# Shaping a minibinder against an aromatic patch on an Arcobacter lipocalin

A loop tyrosine, at the centre of five consecutive aromatic and hydrophobic residues, is the landmark of this site. The target is a lipocalin/cytosolic fatty-acid binding domain-containing protein from Arcobacter, and the starting design was an 88-residue minibinder that met it mainly through two helices. All structures and binding effects here are computed predictions, not laboratory measurements.

Target sequence: MRMLIVLLIFFLSLNAKMPQSINFVDPKLFSGTWFEIARTYNYFERDCLSPSVEYKLVDIDKFEVFNRCYDKNDTQRIIAYEGKAVSKEKNSMASIDMTYFYIFTSEYRIIYLNDYKTAVMASTDLKNIWIMSKSKDIEKDELNKILNFLDDYIDISKLIYSSHS

Starting binder: DLSDDDSDFENPELLKEFLRHVAKRAAKLAKQLAKVEAKHAKKKAKAGPGASAEEQEKIEEEFQEDAQKVMLKQFQKLNAKKLELKAR

Backbone model:
Amino acid sequence: MRMLIVLLIFFLSLNAKMPQSINFVDPKLFSGTWFEIARTYNYFERDCLSPSVEYKLVDIDKFEVFNRCYDKNDTQRIIAYEGKAVSKEKNSMASIDMTYFYIFTSEYRIIYLNDYKTAVMASTDLKNIWIMSKSKDIEKDELNKILNFLDDYIDISKLIYSSHS
Amino acid sequence: DLSDDDSDFENPELLKEFLRHVAKRAAKLAKQLAKVEAKHAKKKAKAGPGASAEEQEKIEEEFQEDAQKVMLKQFQKLNAKKLELKAR
């Protein structure tokens, strides 16, 4: 009884939930501009209205990445960040190493993808999540599907929603 | 290590000067992150293992925000230097 109870507790602790990565993400189909529908909090976007990201494929495994939004304190001003991404596998963008400012490299994964119309990008610790769409809006049923998927992994009540005009 | 196919600077002397500033900013960032980590470790120790899940979460959220603030500070300085060198 003691050994079985200890093994069950230990086994449950080792099975922390992690979403599986998408097996294949075509870099050409994923390239272009994605509009942020929702995100977890981060300091870089604290003043952002209508955030978007562009992935520009520049080599078989290399991307230029352009984050842009309007400054909510001065909506005529654009807040912009440029980065570089390198896919961890040739010909698939499912996992990428993002480098911002020449010195800040982090791994991100596409954990949800629907026909290259909607996607979820996540840090490997799930502390940073972005729901993204190729369109400036998202169908209600599609958003609910994504939220139901994410509810197993994060507190979806803390998501910050963006609008685009 | 940065990719060498980046053509931010065509002048090799300006590129070399910029890369020296990248190294300077990386060293400053490492020092600032160590201070943020030390502050975080102190807060975790003060809260103790009996801290509520809500208190532990707030400590981690503060750590992430503090780290992101120092990262942005170093980016802004590096970007300003890039623009200065480009204007020469």

That landmark, Tyr102, lies in the stretch from Tyr100 to Phe104, which faced both binder helices. The target's Tyr41, Tyr43 and Phe44 formed another aromatic surface against helix 2. Each round mutated the parent sequence, meaning the best binder so far, and was compared with it.

## Round 1: S3A+F75M

The binder's loop residue Ser3 had no lasting contact, while Phe75 in helix 2 rested against the target's Phe101 and Phe104. The pair was predicted to leave binding essentially unchanged and was not kept. Ala3 stayed free, and Met75 added the target's Tyr81 and Tyr100. A flexible methionine apparently could stand in for the ring.

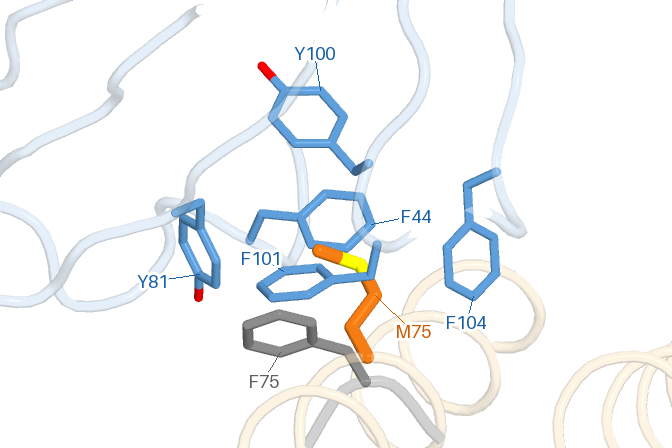
F75M with the target's Phe44, Tyr81, Tyr100, Phe101 and Phe104; close-ups show old side chains in gray, new ones in orange and target residues in blue. Here and below, any dashes link polar atoms that lie close in one sampled model; only those that persist from model to model count as bonds in the text.

## Round 2: D6S

Asp6, in the binder's N-terminal loop, formed a salt bridge with the target's Lys84. Serine made no real difference to predicted binding, and the parent stood. Ser6 found no partner, suggesting that this peripheral ion pair contributed little.

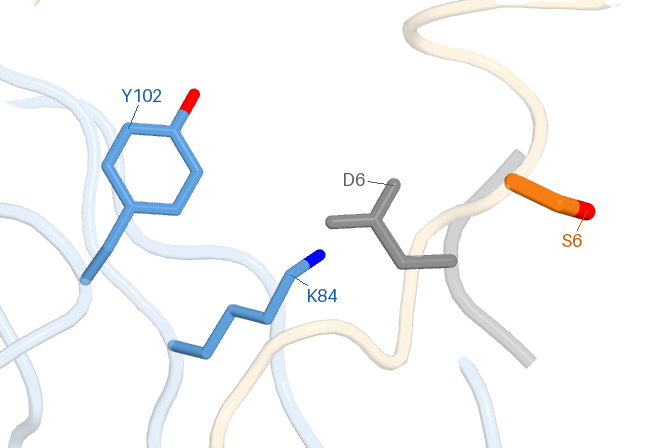
D6S with the target's Lys84 and Tyr102.

## Round 3: S3Y+K69Y

Tyrosines replaced the binder's unengaged Ser3 and its helix 2 residue Lys69, which lay against the target's Tyr43. Predicted binding held level, so neither was retained. Tyr3 stayed free and Tyr69 still met Tyr43. Helix 1 gained contacts with the target's Tyr102 and Ile103, while the binder's Leu72 lost the target's Tyr81, perhaps an even trade.

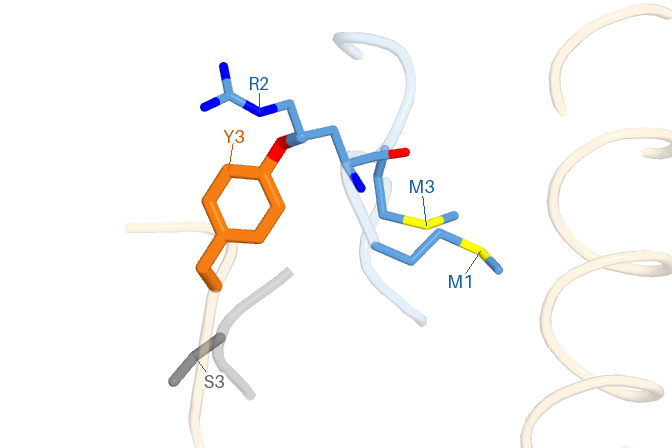
S3Y with the target's Met1, Arg2 and Met3, the old binder laid onto the new pose.

## Round 4: K69F

Here the binder's Lys69, beside the target's Tyr43, changed alone. Phenylalanine was predicted neither to boost nor to diminish binding and was set aside. Phe69 kept Tyr43, while elsewhere a salt bridge to the target's Lys84 appeared and one to Lys158 disappeared. Lysine's aliphatic stem probably served Tyr43 as well as a ring did.

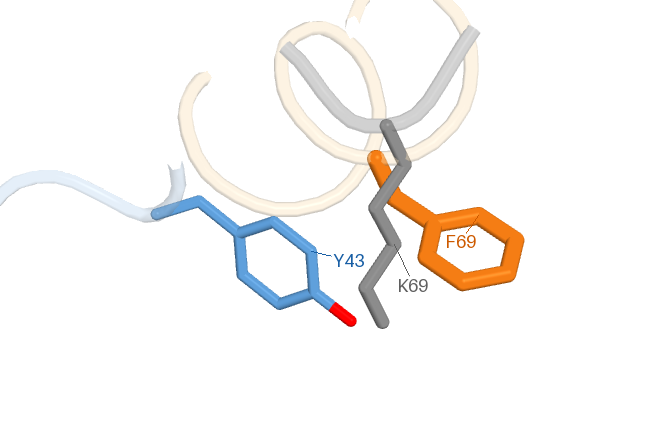
K69F with the target's Tyr43.

## Round 5: R25V+E65A

The binder's Arg25 in helix 1 grazed the target's Ile103, and Glu65 in helix 2 lay against Tyr41 and Tyr43. Shortening both left predicted binding about the same, and the parent remained. Val25 still only brushed Ile103, and Ala65 lost both tyrosines. Glutamate therefore seemed dispensable there, although new helix 1 contacts may have compensated.

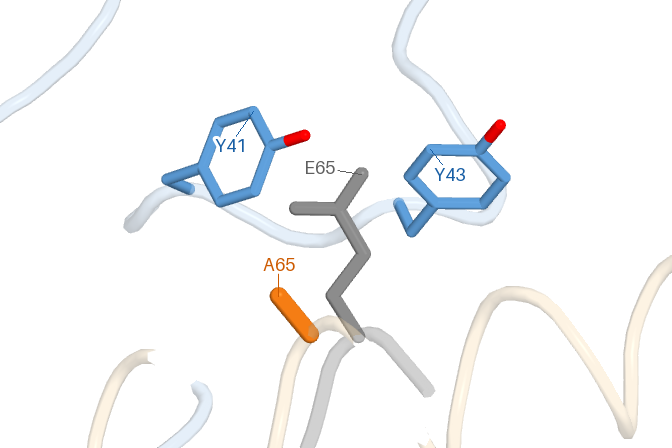
E65A with the target's Tyr41 and Tyr43.

## Round 6: S3E+E57Q+Q68Y

The binder's Ser3 was free, and Glu57 in helix 2 paired with the target's Lys158. Further along that helix, Gln68 nestled against the target's Asn42, Tyr43 and Phe44, hydrogen bonding to the Tyr43 backbone. The combination was predicted to diminish binding severely and was discarded. The complex could not be modelled reliably. Q68Y is my main suspect, since a bulky ring could hardly reproduce that snug amide interaction, but it was never tested alone.

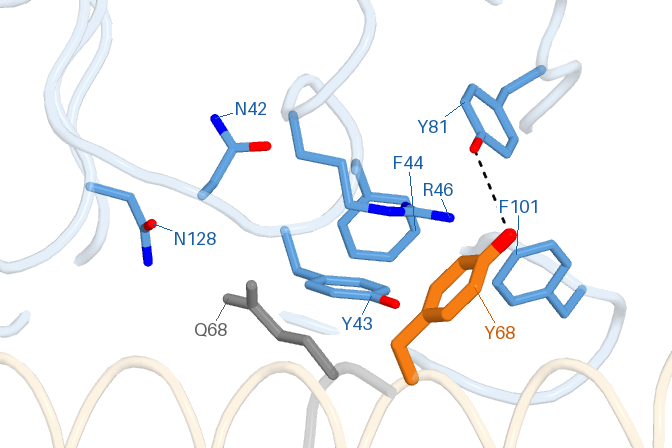
Q68Y with the target's Asn42, Tyr43, Phe44, Arg46, Tyr81, Phe101 and Asn128.

## Round 7: L2Y

Leu2, near the binder's N-terminus, leaned on the target's Tyr102. With tyrosine, predicted binding was comparable, and leucine stayed. Tyr2 kept Tyr102 and reached the target's Lys84, while the binder's Ala26 met Ile103. Extra contact from a presumably mobile tail seemed worth little.

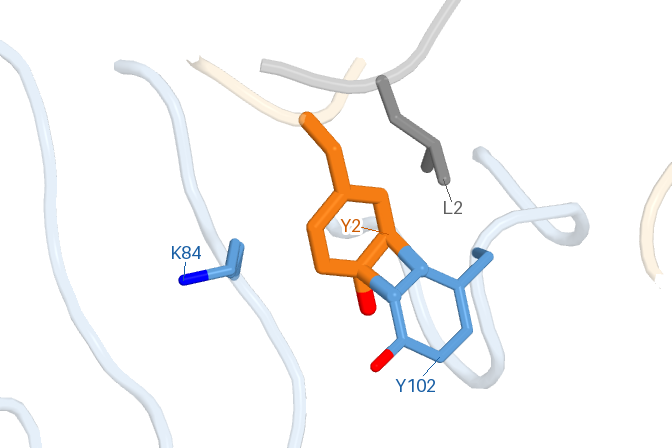
L2Y with the target's Lys84 and Tyr102.

## Round 8: E60K+E61Q

In binder helix 2, Glu60 skimmed the target's Lys127 and Glu61 formed a salt bridge with Lys158. Replacing both had no clear effect on predicted binding, so the parent stood. Lys60 brought a positive charge near Lys127, Gln61 disengaged, and the binder's Glu57 also lost Lys158. These charges were probably too exposed to matter much, or were offset by contacts gained along helix 1.

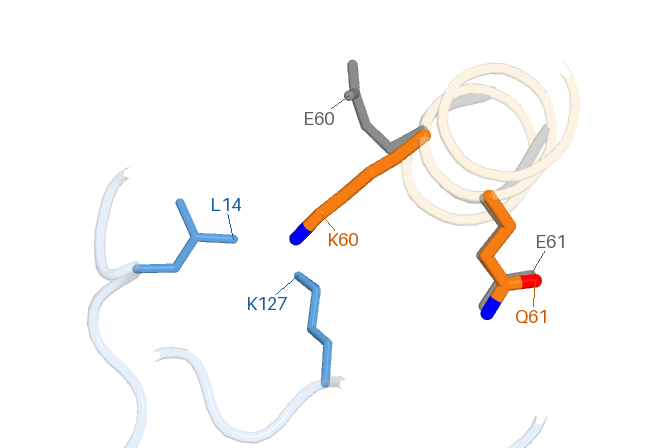
E60K+E61Q with the target's Leu14 and Lys127, the old binder laid onto the new pose.

## Round 9: L2W

The binder's Leu2, beside the target's Tyr102, now became tryptophan. Binding was predicted to stay level, and the mutation was dropped. Trp2 left Tyr102 for the target's Val58, Lys62, Phe63 and Lys84. Such a move without consequence suggested that the tail was no anchor.

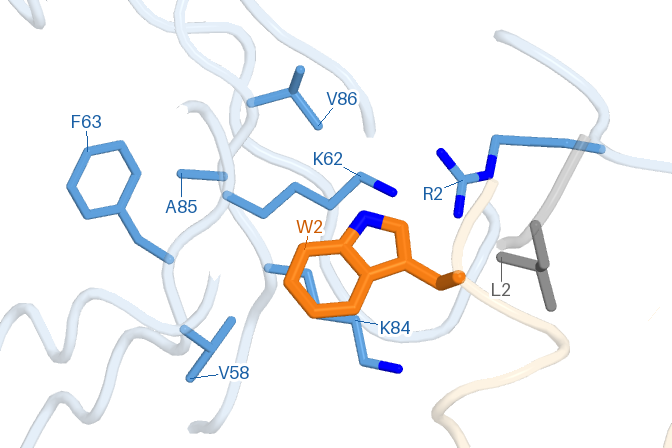
L2W with the target's Arg2, Val58, Lys62, Phe63, Lys84, Ala85 and Val86, the old binder laid onto the new pose.

## Round 10: E60Q+K82G

Both binder positions lay in helix 2, Glu60 just within reach of the target's Lys127 and Lys82 without a regular partner. The pair was predicted to diminish binding and was rejected. Gln60 still grazed Lys127 and Gly82 stayed unengaged, so contacts offered no explanation. Since position 60 had tolerated even lysine, I suspect that glycine loosened the helix.

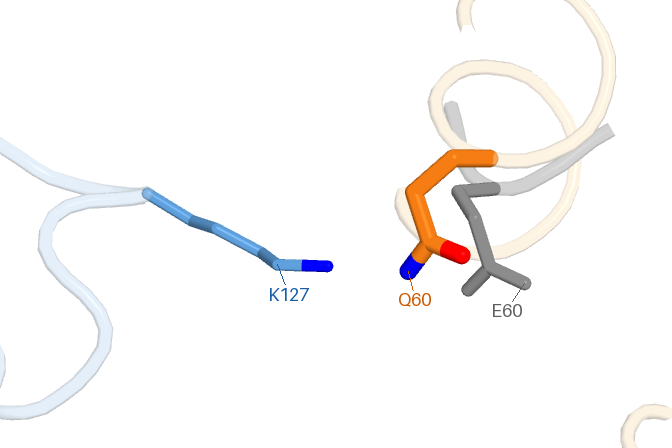
E60Q with the target's Lys127.

## Round 11: L72S

Leu72 in binder helix 2 sat among the target's Tyr43, Phe44 and Tyr81. Serine was predicted to boost binding, and this variant became the parent sequence. Ser72 kept Tyr43 and Phe44, while the binder's Asn79 took over Tyr81 and its Leu19 and Ala26 met the target's Tyr102 and Ile103. The smaller side chain may have let the helix settle better, with a hydroxyl suited to the target's nearby Arg46.

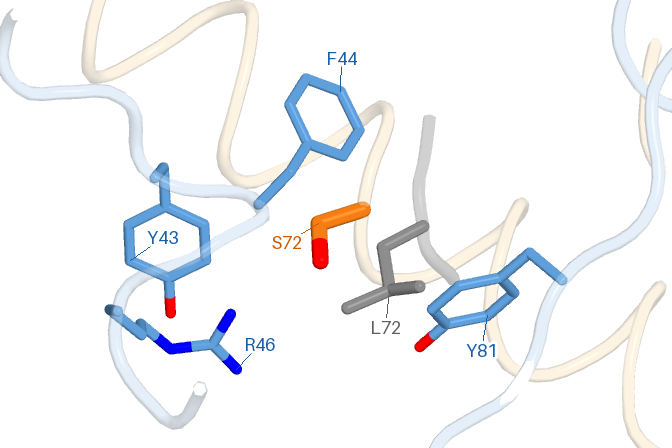
L72S with the target's Tyr43, Phe44, Arg46 and Tyr81.

## Round 12: F18W

The binder's Phe18 in helix 1 touched the target's Phe101 and Tyr102. Enlarging it was predicted to diminish binding, so phenylalanine stayed. Trp18 retained only Phe101, and the binder's Leu19 and Asn79 lost the target's Tyr102 and Tyr81, respectively. The indole was probably too large to fit without displacing its neighbours.

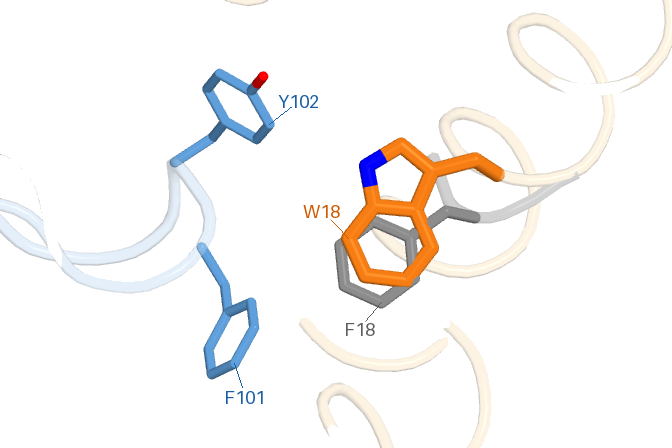
F18W with the target's Phe101 and Tyr102.

## Round 13: Q76E+K86R

Late in binder helix 2, Gln76 brushed the target's Arg46 and Tyr81, and Lys86 only just reached the target's Glu82. Together the mutations were predicted to boost binding, and both were carried forward. Glu76 formed a salt bridge with Arg46, and Arg86 another with Glu82. Complementary charges beside the aromatic core plausibly helped, though their individual shares were unknown.

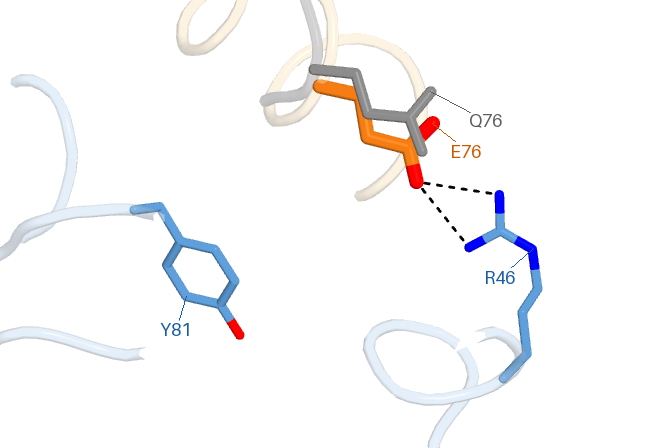
Q76E with the target's Arg46 and Tyr81.

## Round 14: V22M+K69W

The binder's Val22 in helix 1 fitted against the target's Tyr102 and Ile103, while Lys69 flanked Tyr43. Predicted binding was sharply diminished, and the parent was kept. No trustworthy arrangement of the complex emerged. Position 69 had accepted smaller aromatics in an earlier parent, so methionine crowding at 22 was plausible, but so was excess bulk from tryptophan.

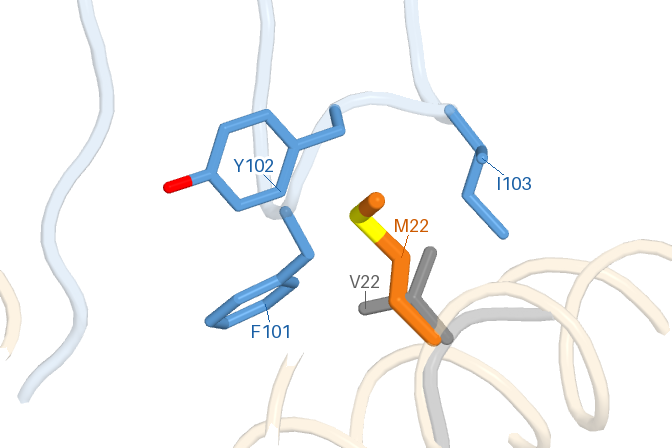
V22M with the target's Phe101, Tyr102 and Ile103, the variant laid onto the earlier design's pose.

## Round 15: E65L+F75M+K82R

In this parent's helix 2, Glu65 hydrogen bonded to the target's Tyr41, and Phe75 contacted Phe44, Tyr81, Tyr100, Phe101 and Phe104. The binder's Lys82 now paired with the target's Glu82 and touched Phe101. The triple mutation was predicted to boost binding and became the parent sequence.

Leu65 lay against Tyr43, Met75 kept phenylalanine's partners, and Arg82 hydrogen bonded to the Glu82 backbone while retaining Phe101. The binder's Met71 also gained the target's Phe44, though its Leu78 lost Ile103. Better nonpolar packing may have contributed, but no single mutation could be credited, and F75M had brought no gain alongside S3A.

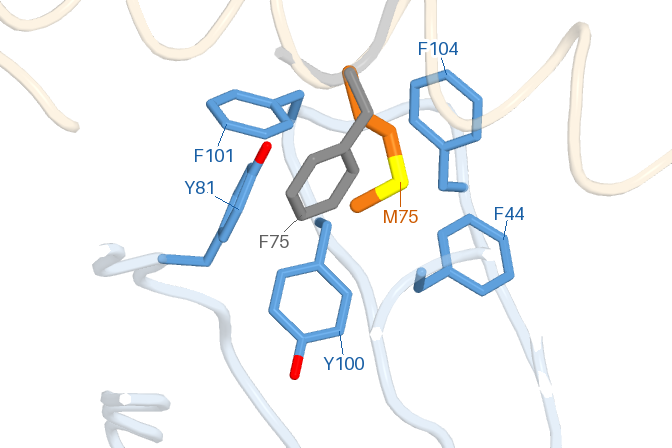
F75M with the target's Phe44, Tyr81, Tyr100, Phe101 and Phe104.

## Round 16: F18Y+E37N

In binder helix 1, Phe18 spanned the target's Phe101 and Tyr102, while Glu37 was unengaged. Predicted binding hardly moved, and neither mutation was adopted. Tyr18 retained only Tyr102, Asn37 stayed free, and the binder's Leu2 and Met75 shed some contacts. An added hydroxyl seemed easier to accommodate than tryptophan's larger ring.

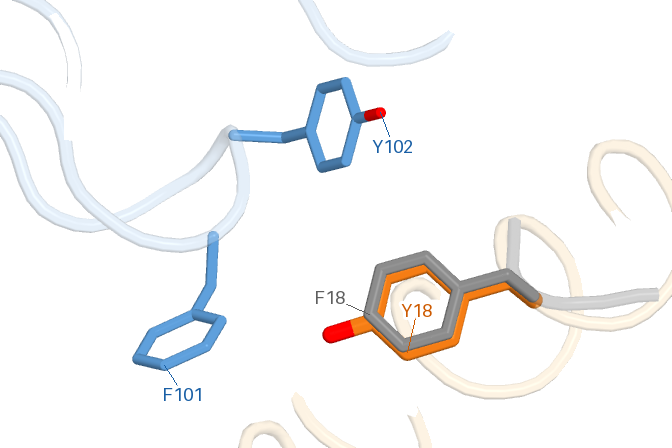
F18Y with the target's Phe101 and Tyr102.

## Round 17: L2R+S7A+F63Y

The binder's Leu2 touched the target's Tyr102, whereas its loop residue Ser7 and helix 2 residue Phe63 had no persistent target partners. The trio was predicted to leave binding much as it was, so the parent stood. None of the replacements engaged the target, again suggesting that the Leu2 contact was expendable.

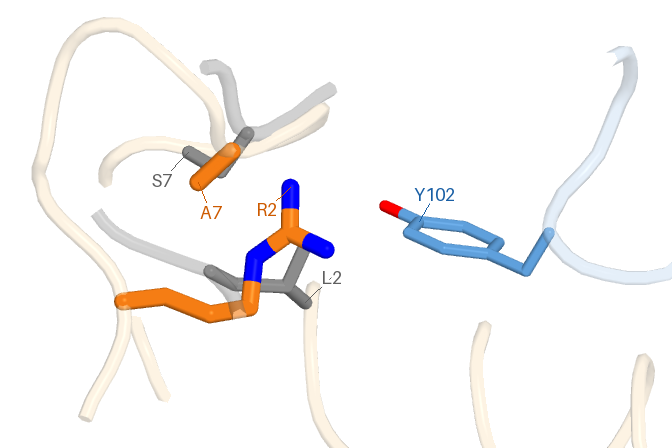
L2R+S7A with the target's Tyr102.

## The best design and what the target wants

The round 15 design was best overall, carrying E65L+L72S+F75M+Q76E+K82R+K86R, all in helix 2. Its interface was modelled with confidence, and its predicted binding was far stronger than the starting design's.

Final binder: DLSDDDSDFENPELLKEFLRHVAKRAAKLAKQLAKVEAKHAKKKAKAGPGASAEEQEKIEEEFQLDAQKVMSKQMEKLNAKRLELRAR

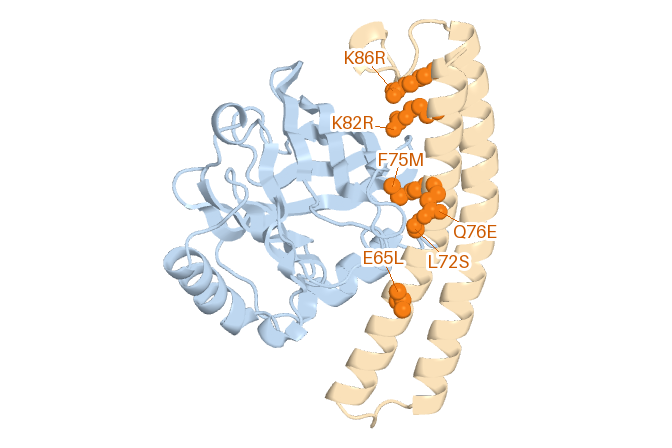
The final complex, with the target in pale blue, the binder in pale orange and side chains that differ from the start as orange spheres.

The predictions favored a close nonpolar fit to the target's aromatics. On binder helix 1, that meant a phenylalanine-sized ring at 18, with Leu19, Val22, Ala26 and Leu29 covering the target's Phe101 to Phe104. On helix 2, it meant Met71, Leu78 and methionine or phenylalanine at 75 in the aromatic cluster, with Leu65 and the Lys69 stem against the target's Tyr43.

They also favored well-placed polar groups along helix 2. In the final model, the binder's Gln68 and Asn79 hydrogen bonded to the target backbone at Tyr43 and Ala80. A small serine at 72 and a glutamate at 76 engaged the target's Arg46, and arginines at 82 and 86 engaged its Glu82. Changes to the binder's tail and its acids near the target's Lys158 offered no predicted gain.

The predictions argued against tryptophan at binder position 18. Less certainly, because these mutations came in combinations, they also argued against tyrosine at 68, glycine at 82, and methionine at 22 together with tryptophan at 69.